# Editing a minibinder against phosphonoacetate hydrolase

The target, a bacterial phosphonoacetate hydrolase or one domain of it: MTQPLPPCPACQSEYAYQDGTILICPECGLEWNPNESSQVDNESRSVNDANGQSLTEGDKVTLIKDLKVKGTSTTLKVGTKAQIKRVVDGDHDIDCKVDGVGPMMLKSQFVKKA

The starting binder, 91 residues long: SWHRLERRMDVFVDPKDRRELMRILRKFRRAVYMLSFMIPVRDEIVIERRGLRWFITLRVYVKEPKHRHLARKVAENYRDQILRLLMRPYQ

The site has two parts. In one, the binder's two helices cover target Tyr15, Tyr17 and Pro26, with salt bridges to target Asp19 and Glu31. In the other, the end of helix 2 meets target Asp95 and Met105, and the binder's tail runs along the target loop from Lys65 to Lys70.

Nothing here has been assayed: the structures and all effects on binding are a model's predictions. Each mutant is made from the incumbent, the best binder so far, and compared with it.

## Lys16Glu+Tyr90Glu

Q: What happens with two new glutamates, one in helix 1 and one in the tail?

A: The mutant is predicted to bind more tightly and becomes the incumbent. Binder Lys16 has no steady partner, whereas Glu16 forms a salt bridge with target Lys70. Binder Glu90 gives up the tyrosine's contact with target Val69 but keeps the backbone hydrogen bond to Lys68. Negative charge plausibly suits this lysine-rich loop, though neither edit can be credited alone.

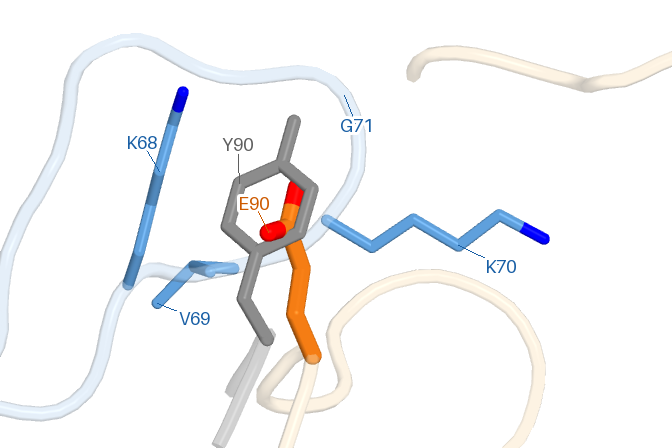
Tyr90Glu beside target Lys68, Val69 and Lys70, with the old side chain gray, the new one orange and the target's residues blue. The close-ups each come from a single predicted structure, whose polar contacts are dashed; the text follows the consensus of the predictions, so the two can differ.

## Met38Arg+Val74Ile

Q: How does arginine in helix 1 fare alongside isoleucine in helix 2?

A: Computed binding holds about level, so the incumbent stays. Binder Arg38 lies against target Tyr15, as methionine does, and adds a hydrogen bond to the backbone of Glu14. Binder Ile74, like valine, rests on target Pro26. An extra hydrogen bond need not pay, perhaps because water offers a similar one.

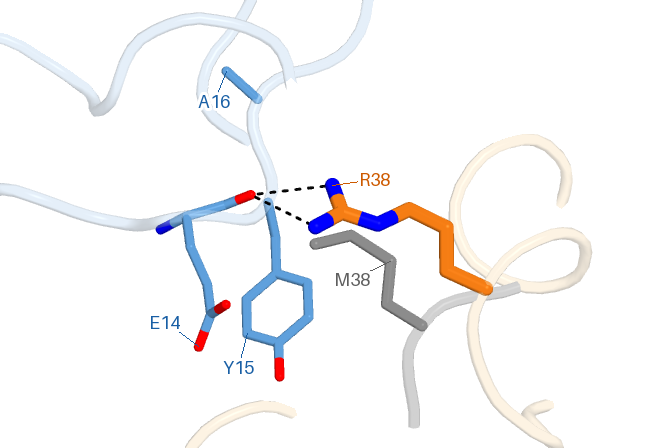
Met38Arg beside target Glu14, Tyr15 and Ala16.

## Asn77Leu

Q: What if this helix 2 asparagine becomes a nonpolar residue of similar size?

A: Computed binding goes down. Binder Asn77 hydrogen-bonds to the backbone of target Pro26 and Gly29. Leucine still touches both but cannot make those bonds, which probably leaves polar backbone groups covered and unpaired.

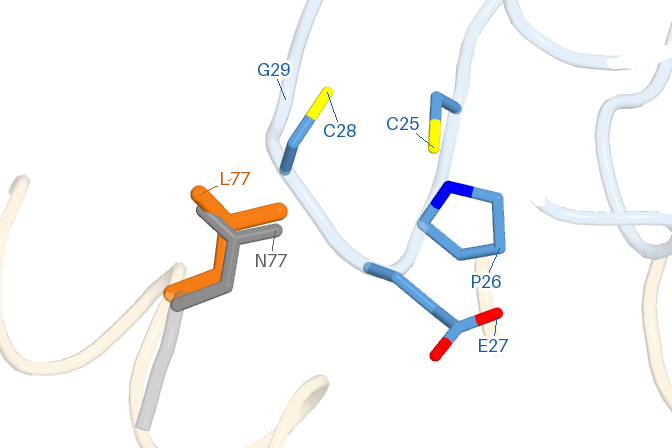
Asn77Leu beside the target stretch from Cys25 to Gly29.

## Arg4Val+Met38Arg

Q: And if Met38Arg is paired with a valine in strand 1?

A: Predicted binding is essentially unchanged, and neither edit is kept. Binder position 4 has no steady target contact with either side chain. Binder Arg38 again reaches the backbone of target Glu14, again without evident benefit.

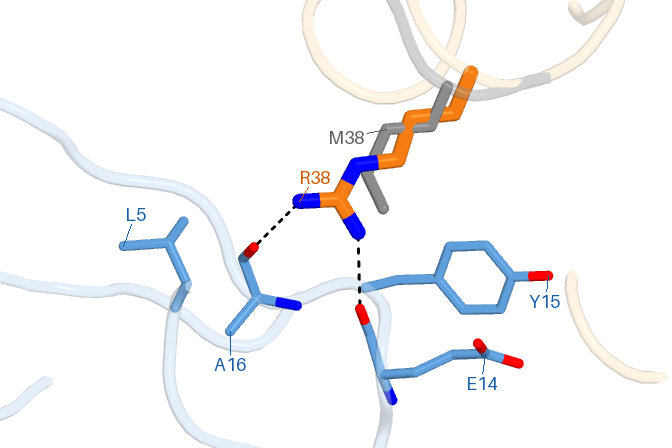
Met38Arg with target Leu5, Glu14, Tyr15 and Ala16.

## Arg88Trp

Q: What does trading the tail's arginine for a large aromatic residue do?

A: This mutant is predicted to bind more weakly. Tryptophan removes a positive charge near target Lys70, keeps the backbone hydrogen bond to it and adds contact with target His92. However, binder Asp14 and Glu90 lose their packing against target Lys70 and Lys68, respectively, so the ring may disturb the fit along the loop.

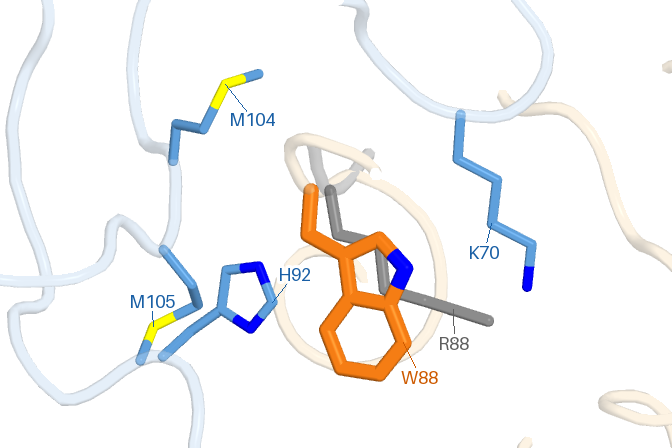
Arg88Trp among target Lys70, His92, Met104 and Met105.

## Leu86Arg

Q: Suppose a leucine late in helix 2 becomes arginine: what follows?

A: Computed binding goes down sharply. Either side chain only grazes target Lys70, so direct contacts explain little. Several other contacts shift, and binder Asp14 and Arg88 both stop packing against that lysine. Charge repulsion or loss of the leucine's support within the binder could be responsible.

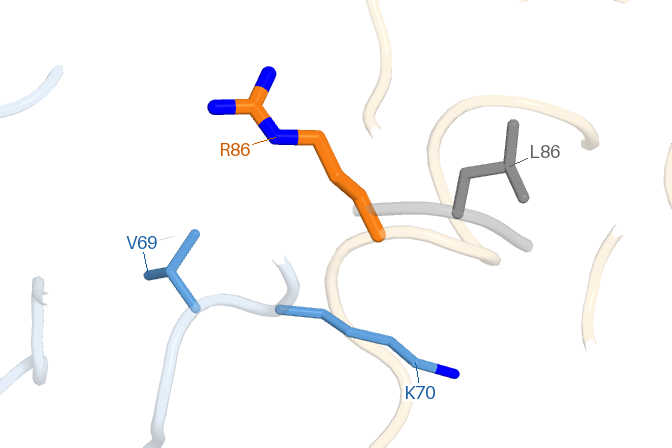
Leu86Arg near target Val69 and Lys70.

## Arg84Lys

Q: What comes of exchanging one positive residue for another in helix 2?

A: Computed binding goes up, and this mutant is the new incumbent. Binder Lys84 keeps the salt bridge to target Asp95 and the packing against Pro103 and Met105, while adding Met104. It also avoids the arginine's close approach to target Arg86, so the shorter side chain seems to preserve attraction with less repulsion. In the tail, Pro89 regains a hydrogen bond to target His92, and Gln91 regains contact with target Phe110.

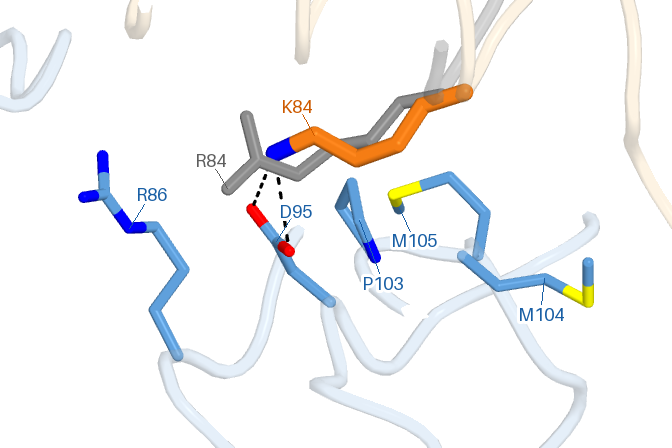
Arg84Lys among target Arg86, Asp95 and Pro103 to Met105.

## Ala31Tyr+Lys84Met

Q: How about tyrosine in helix 1 together with methionine at position 84?

A: The pair is predicted to bind far more weakly. Neither new side chain can be placed reliably, so any explanation is tentative. Tyrosine may not fit where binder Ala31 meets target Tyr17, and methionine cannot form a salt bridge with target Asp95. Either or both could matter.

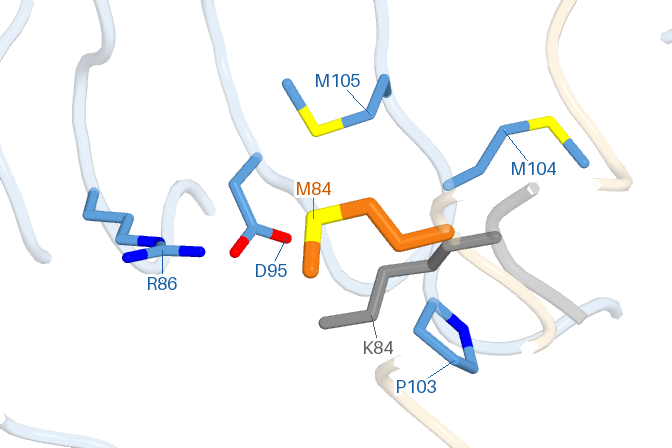
Lys84Met with target Arg86, Asp95 and Pro103 to Met105.

## Asn77Lys

Q: What does a positive charge do at position 77?

A: Computed binding drops steeply. Binder Lys77 abandons the asparagine's bonds to the target backbone and pairs with target Glu31, which loses its salt bridge to binder Lys27. The new bridge thus appears merely to replace an old one. Both leucine and lysine forfeit the backbone bonds, suggesting that these are what counts here.

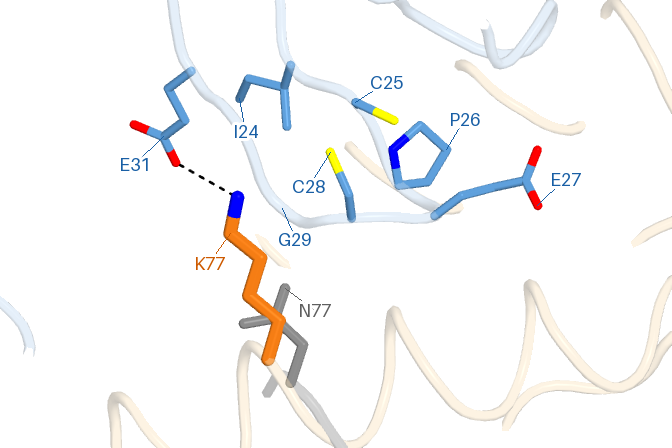
Asn77Lys beside target Pro26, Gly29 and Glu31.

## Gln91Trp

Q: What if the binder ends in tryptophan?

A: It is predicted to bind much more weakly. Binder Gln91 hydrogen-bonds to target Lys65 and, through its backbone, to His92, while touching Phe110. Tryptophan only leans on target Lys65. A bulky ring seems a poor substitute for those polar links.

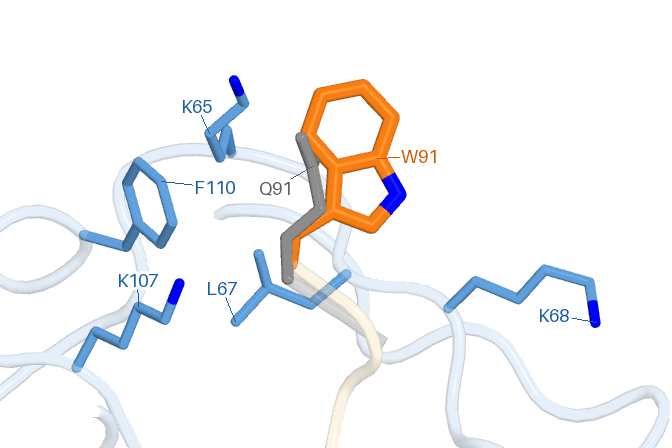
Gln91Trp near target Lys65, Lys107 and Phe110.

## Met34Gln+Leu35Ile

Q: How do these two neighbouring edits in helix 1 turn out?

A: Computed binding hardly moves, and the incumbent stands. Binder Gln34 still lies on target Tyr17, and binder Ile35 on target Tyr15 and Pro26. Similarly sized side chains appear able to do the same job.

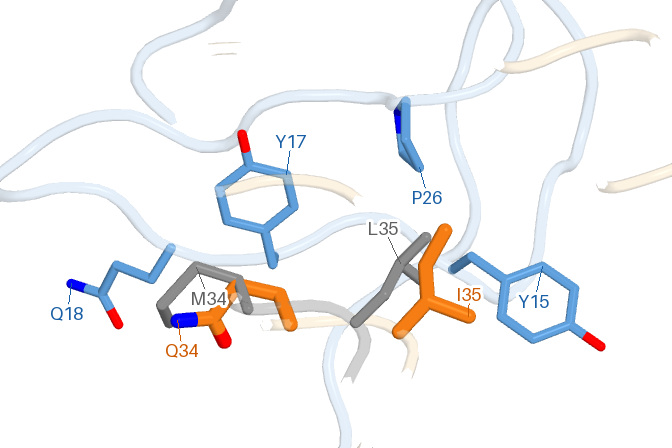
Met34Gln+Leu35Ile against target Tyr15, Tyr17 and Pro26.

## Arg30Pro+Val74Met

Q: What is the effect of proline in helix 1 plus methionine in helix 2?

A: Predicted binding is far weaker. Binder Pro30 loses the arginine's salt bridge to target Asp19, while binder Met74 still touches target Pro26. The bridge from binder Lys27 to target Glu31 also goes, as does packing by binder Asn77. Proline may distort the helix and methionine may crowd its neighbours, but their shares cannot be separated.

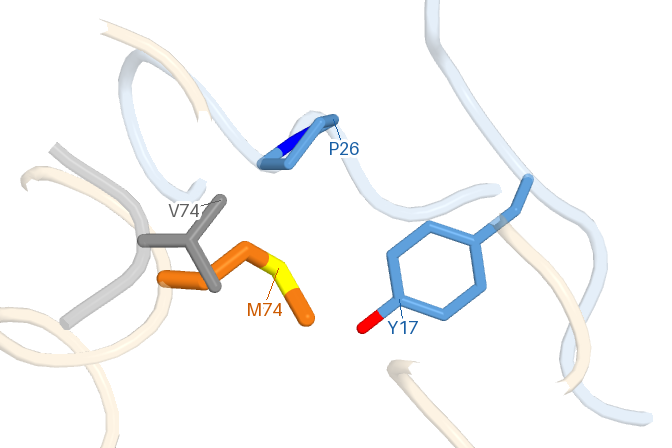
Val74Met beside target Tyr17 and Pro26.

## Leu35Tyr

Q: How does position 35 respond to an aromatic ring?

A: Computed binding goes down a long way. Tyrosine retains the leucine's contacts with target Tyr15 and Pro26, adds Tyr17 and hydrogen-bonds to the Tyr15 backbone. These contacts do not explain the loss. Since isoleucine is tolerated, the ring may simply be too large to fit without strain.

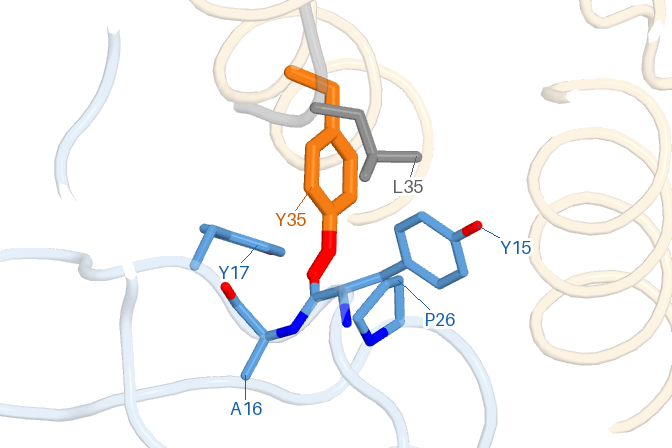
Leu35Tyr among target Tyr15, Ala16, Tyr17 and Pro26.

## Met38Arg+Lys84Arg

Q: What results from arginine at both 38 and 84?

A: The mutant is predicted to bind more weakly. Binder Arg38 makes its usual bond to target Glu14, while binder Arg84 loses contact with target Met104 and again sits near target Arg86. Reversing Arg84Lys is the likelier cause, since the earlier mutants containing Met38Arg are about neutral.

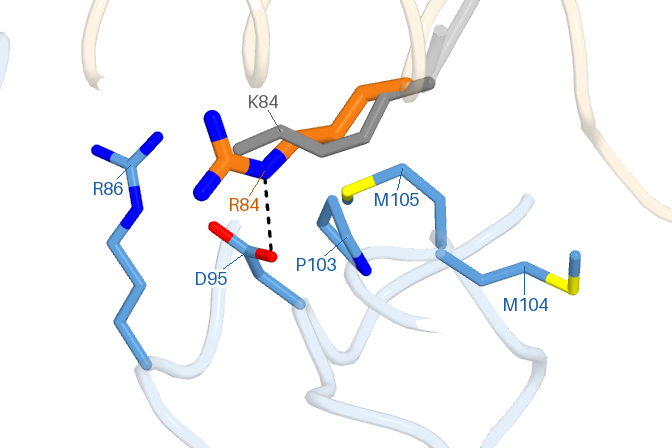
Lys84Arg beside target Arg86, Asp95 and Met104.

## Tyr78Lys

Q: What happens when a helix 2 tyrosine becomes lysine?

A: Computed binding falls markedly. Binder Tyr78 only brushes target Tyr17, Ile24 and Pro26, and lysine makes no steady contact. Next door, binder Asn77 loses its hydrogen bond to target Pro26 and its packing against Glu27 and Cys28. The ring may therefore help hold that neighbour in position.

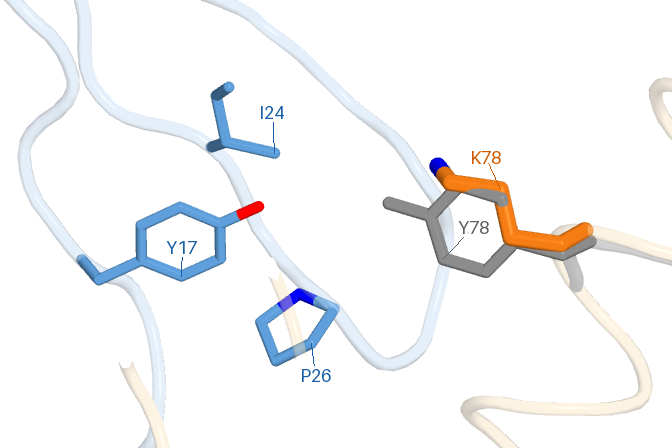
Tyr78Lys near target Tyr17, Ile24 and Pro26.

## Ala75Val+Lys84Arg

Q: What about valine at 75 with arginine at 84, both in helix 2?

A: Computed binding goes down. Neither alanine nor valine at binder position 75 steadily touches the target. Binder Arg84 once more gives up target Met104 and approaches target Arg86, consistent with a preference for lysine, though valine could also contribute.

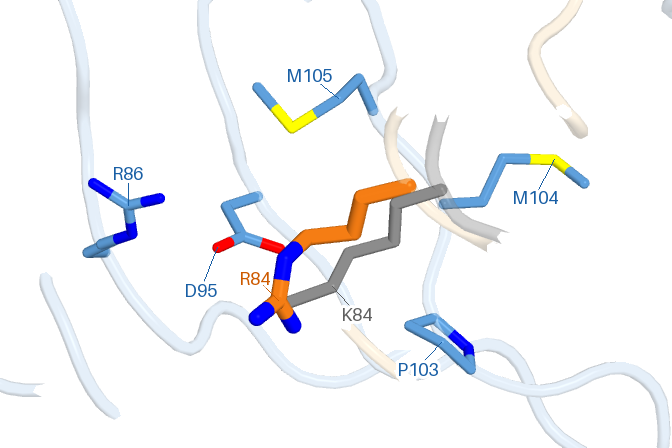
Lys84Arg with target Arg86, Asp95 and Pro103 to Met105.

## The resulting design

The best design carries Lys16Glu+Arg84Lys+Tyr90Glu and is predicted to bind far more tightly than the start, with a confidently modelled interface.

Its sequence: SWHRLERRMDVFVDPEDRRELMRILRKFRRAVYMLSFMIPVRDEIVIERRGLRWFITLRVYVKEPKHRHLARKVAENYRDQILKLLMRPEQ

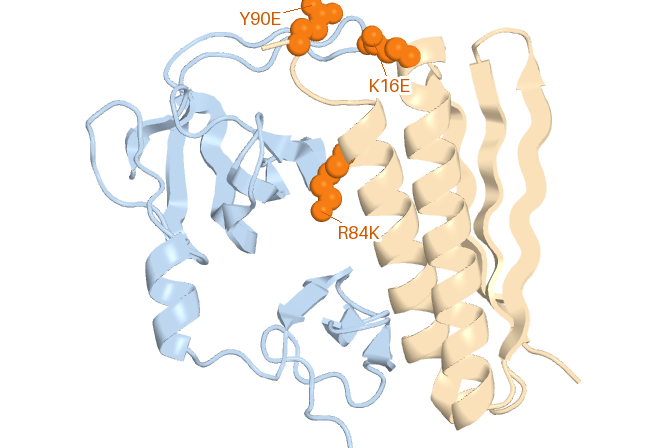
The whole complex, with the target pale blue, the binder pale orange and the side chains from Lys16Glu+Arg84Lys+Tyr90Glu as orange spheres.

## What this target wants

Near the target's lysine-rich loop, the predictions favor glutamates at binder positions 16 and 90, tested only together, and a tail that keeps Arg88, Gln91 and its backbone hydrogen bonds. At binder position 84 they favor lysine, which reaches target Asp95 without crowding target Arg86.

Around target Tyr15, Tyr17 and Pro26, they favor a medium aliphatic side chain at binder position 35 and the hydrogen-bonding amide of Asn77, with Tyr78 beside it. The best design also retains the small Ala31 and the salt bridges made by its Lys27 and Arg30. Binder positions 34, 38 and 74 allow some variation.

The predictions disfavor bulky rings at binder positions 35, 88 and 91, positive charge at 77, 78 and 86, and leucine at 77. Ala31Tyr+Lys84Met and Arg30Pro+Val74Met are also disfavored, although the evidence there applies only to the pairs.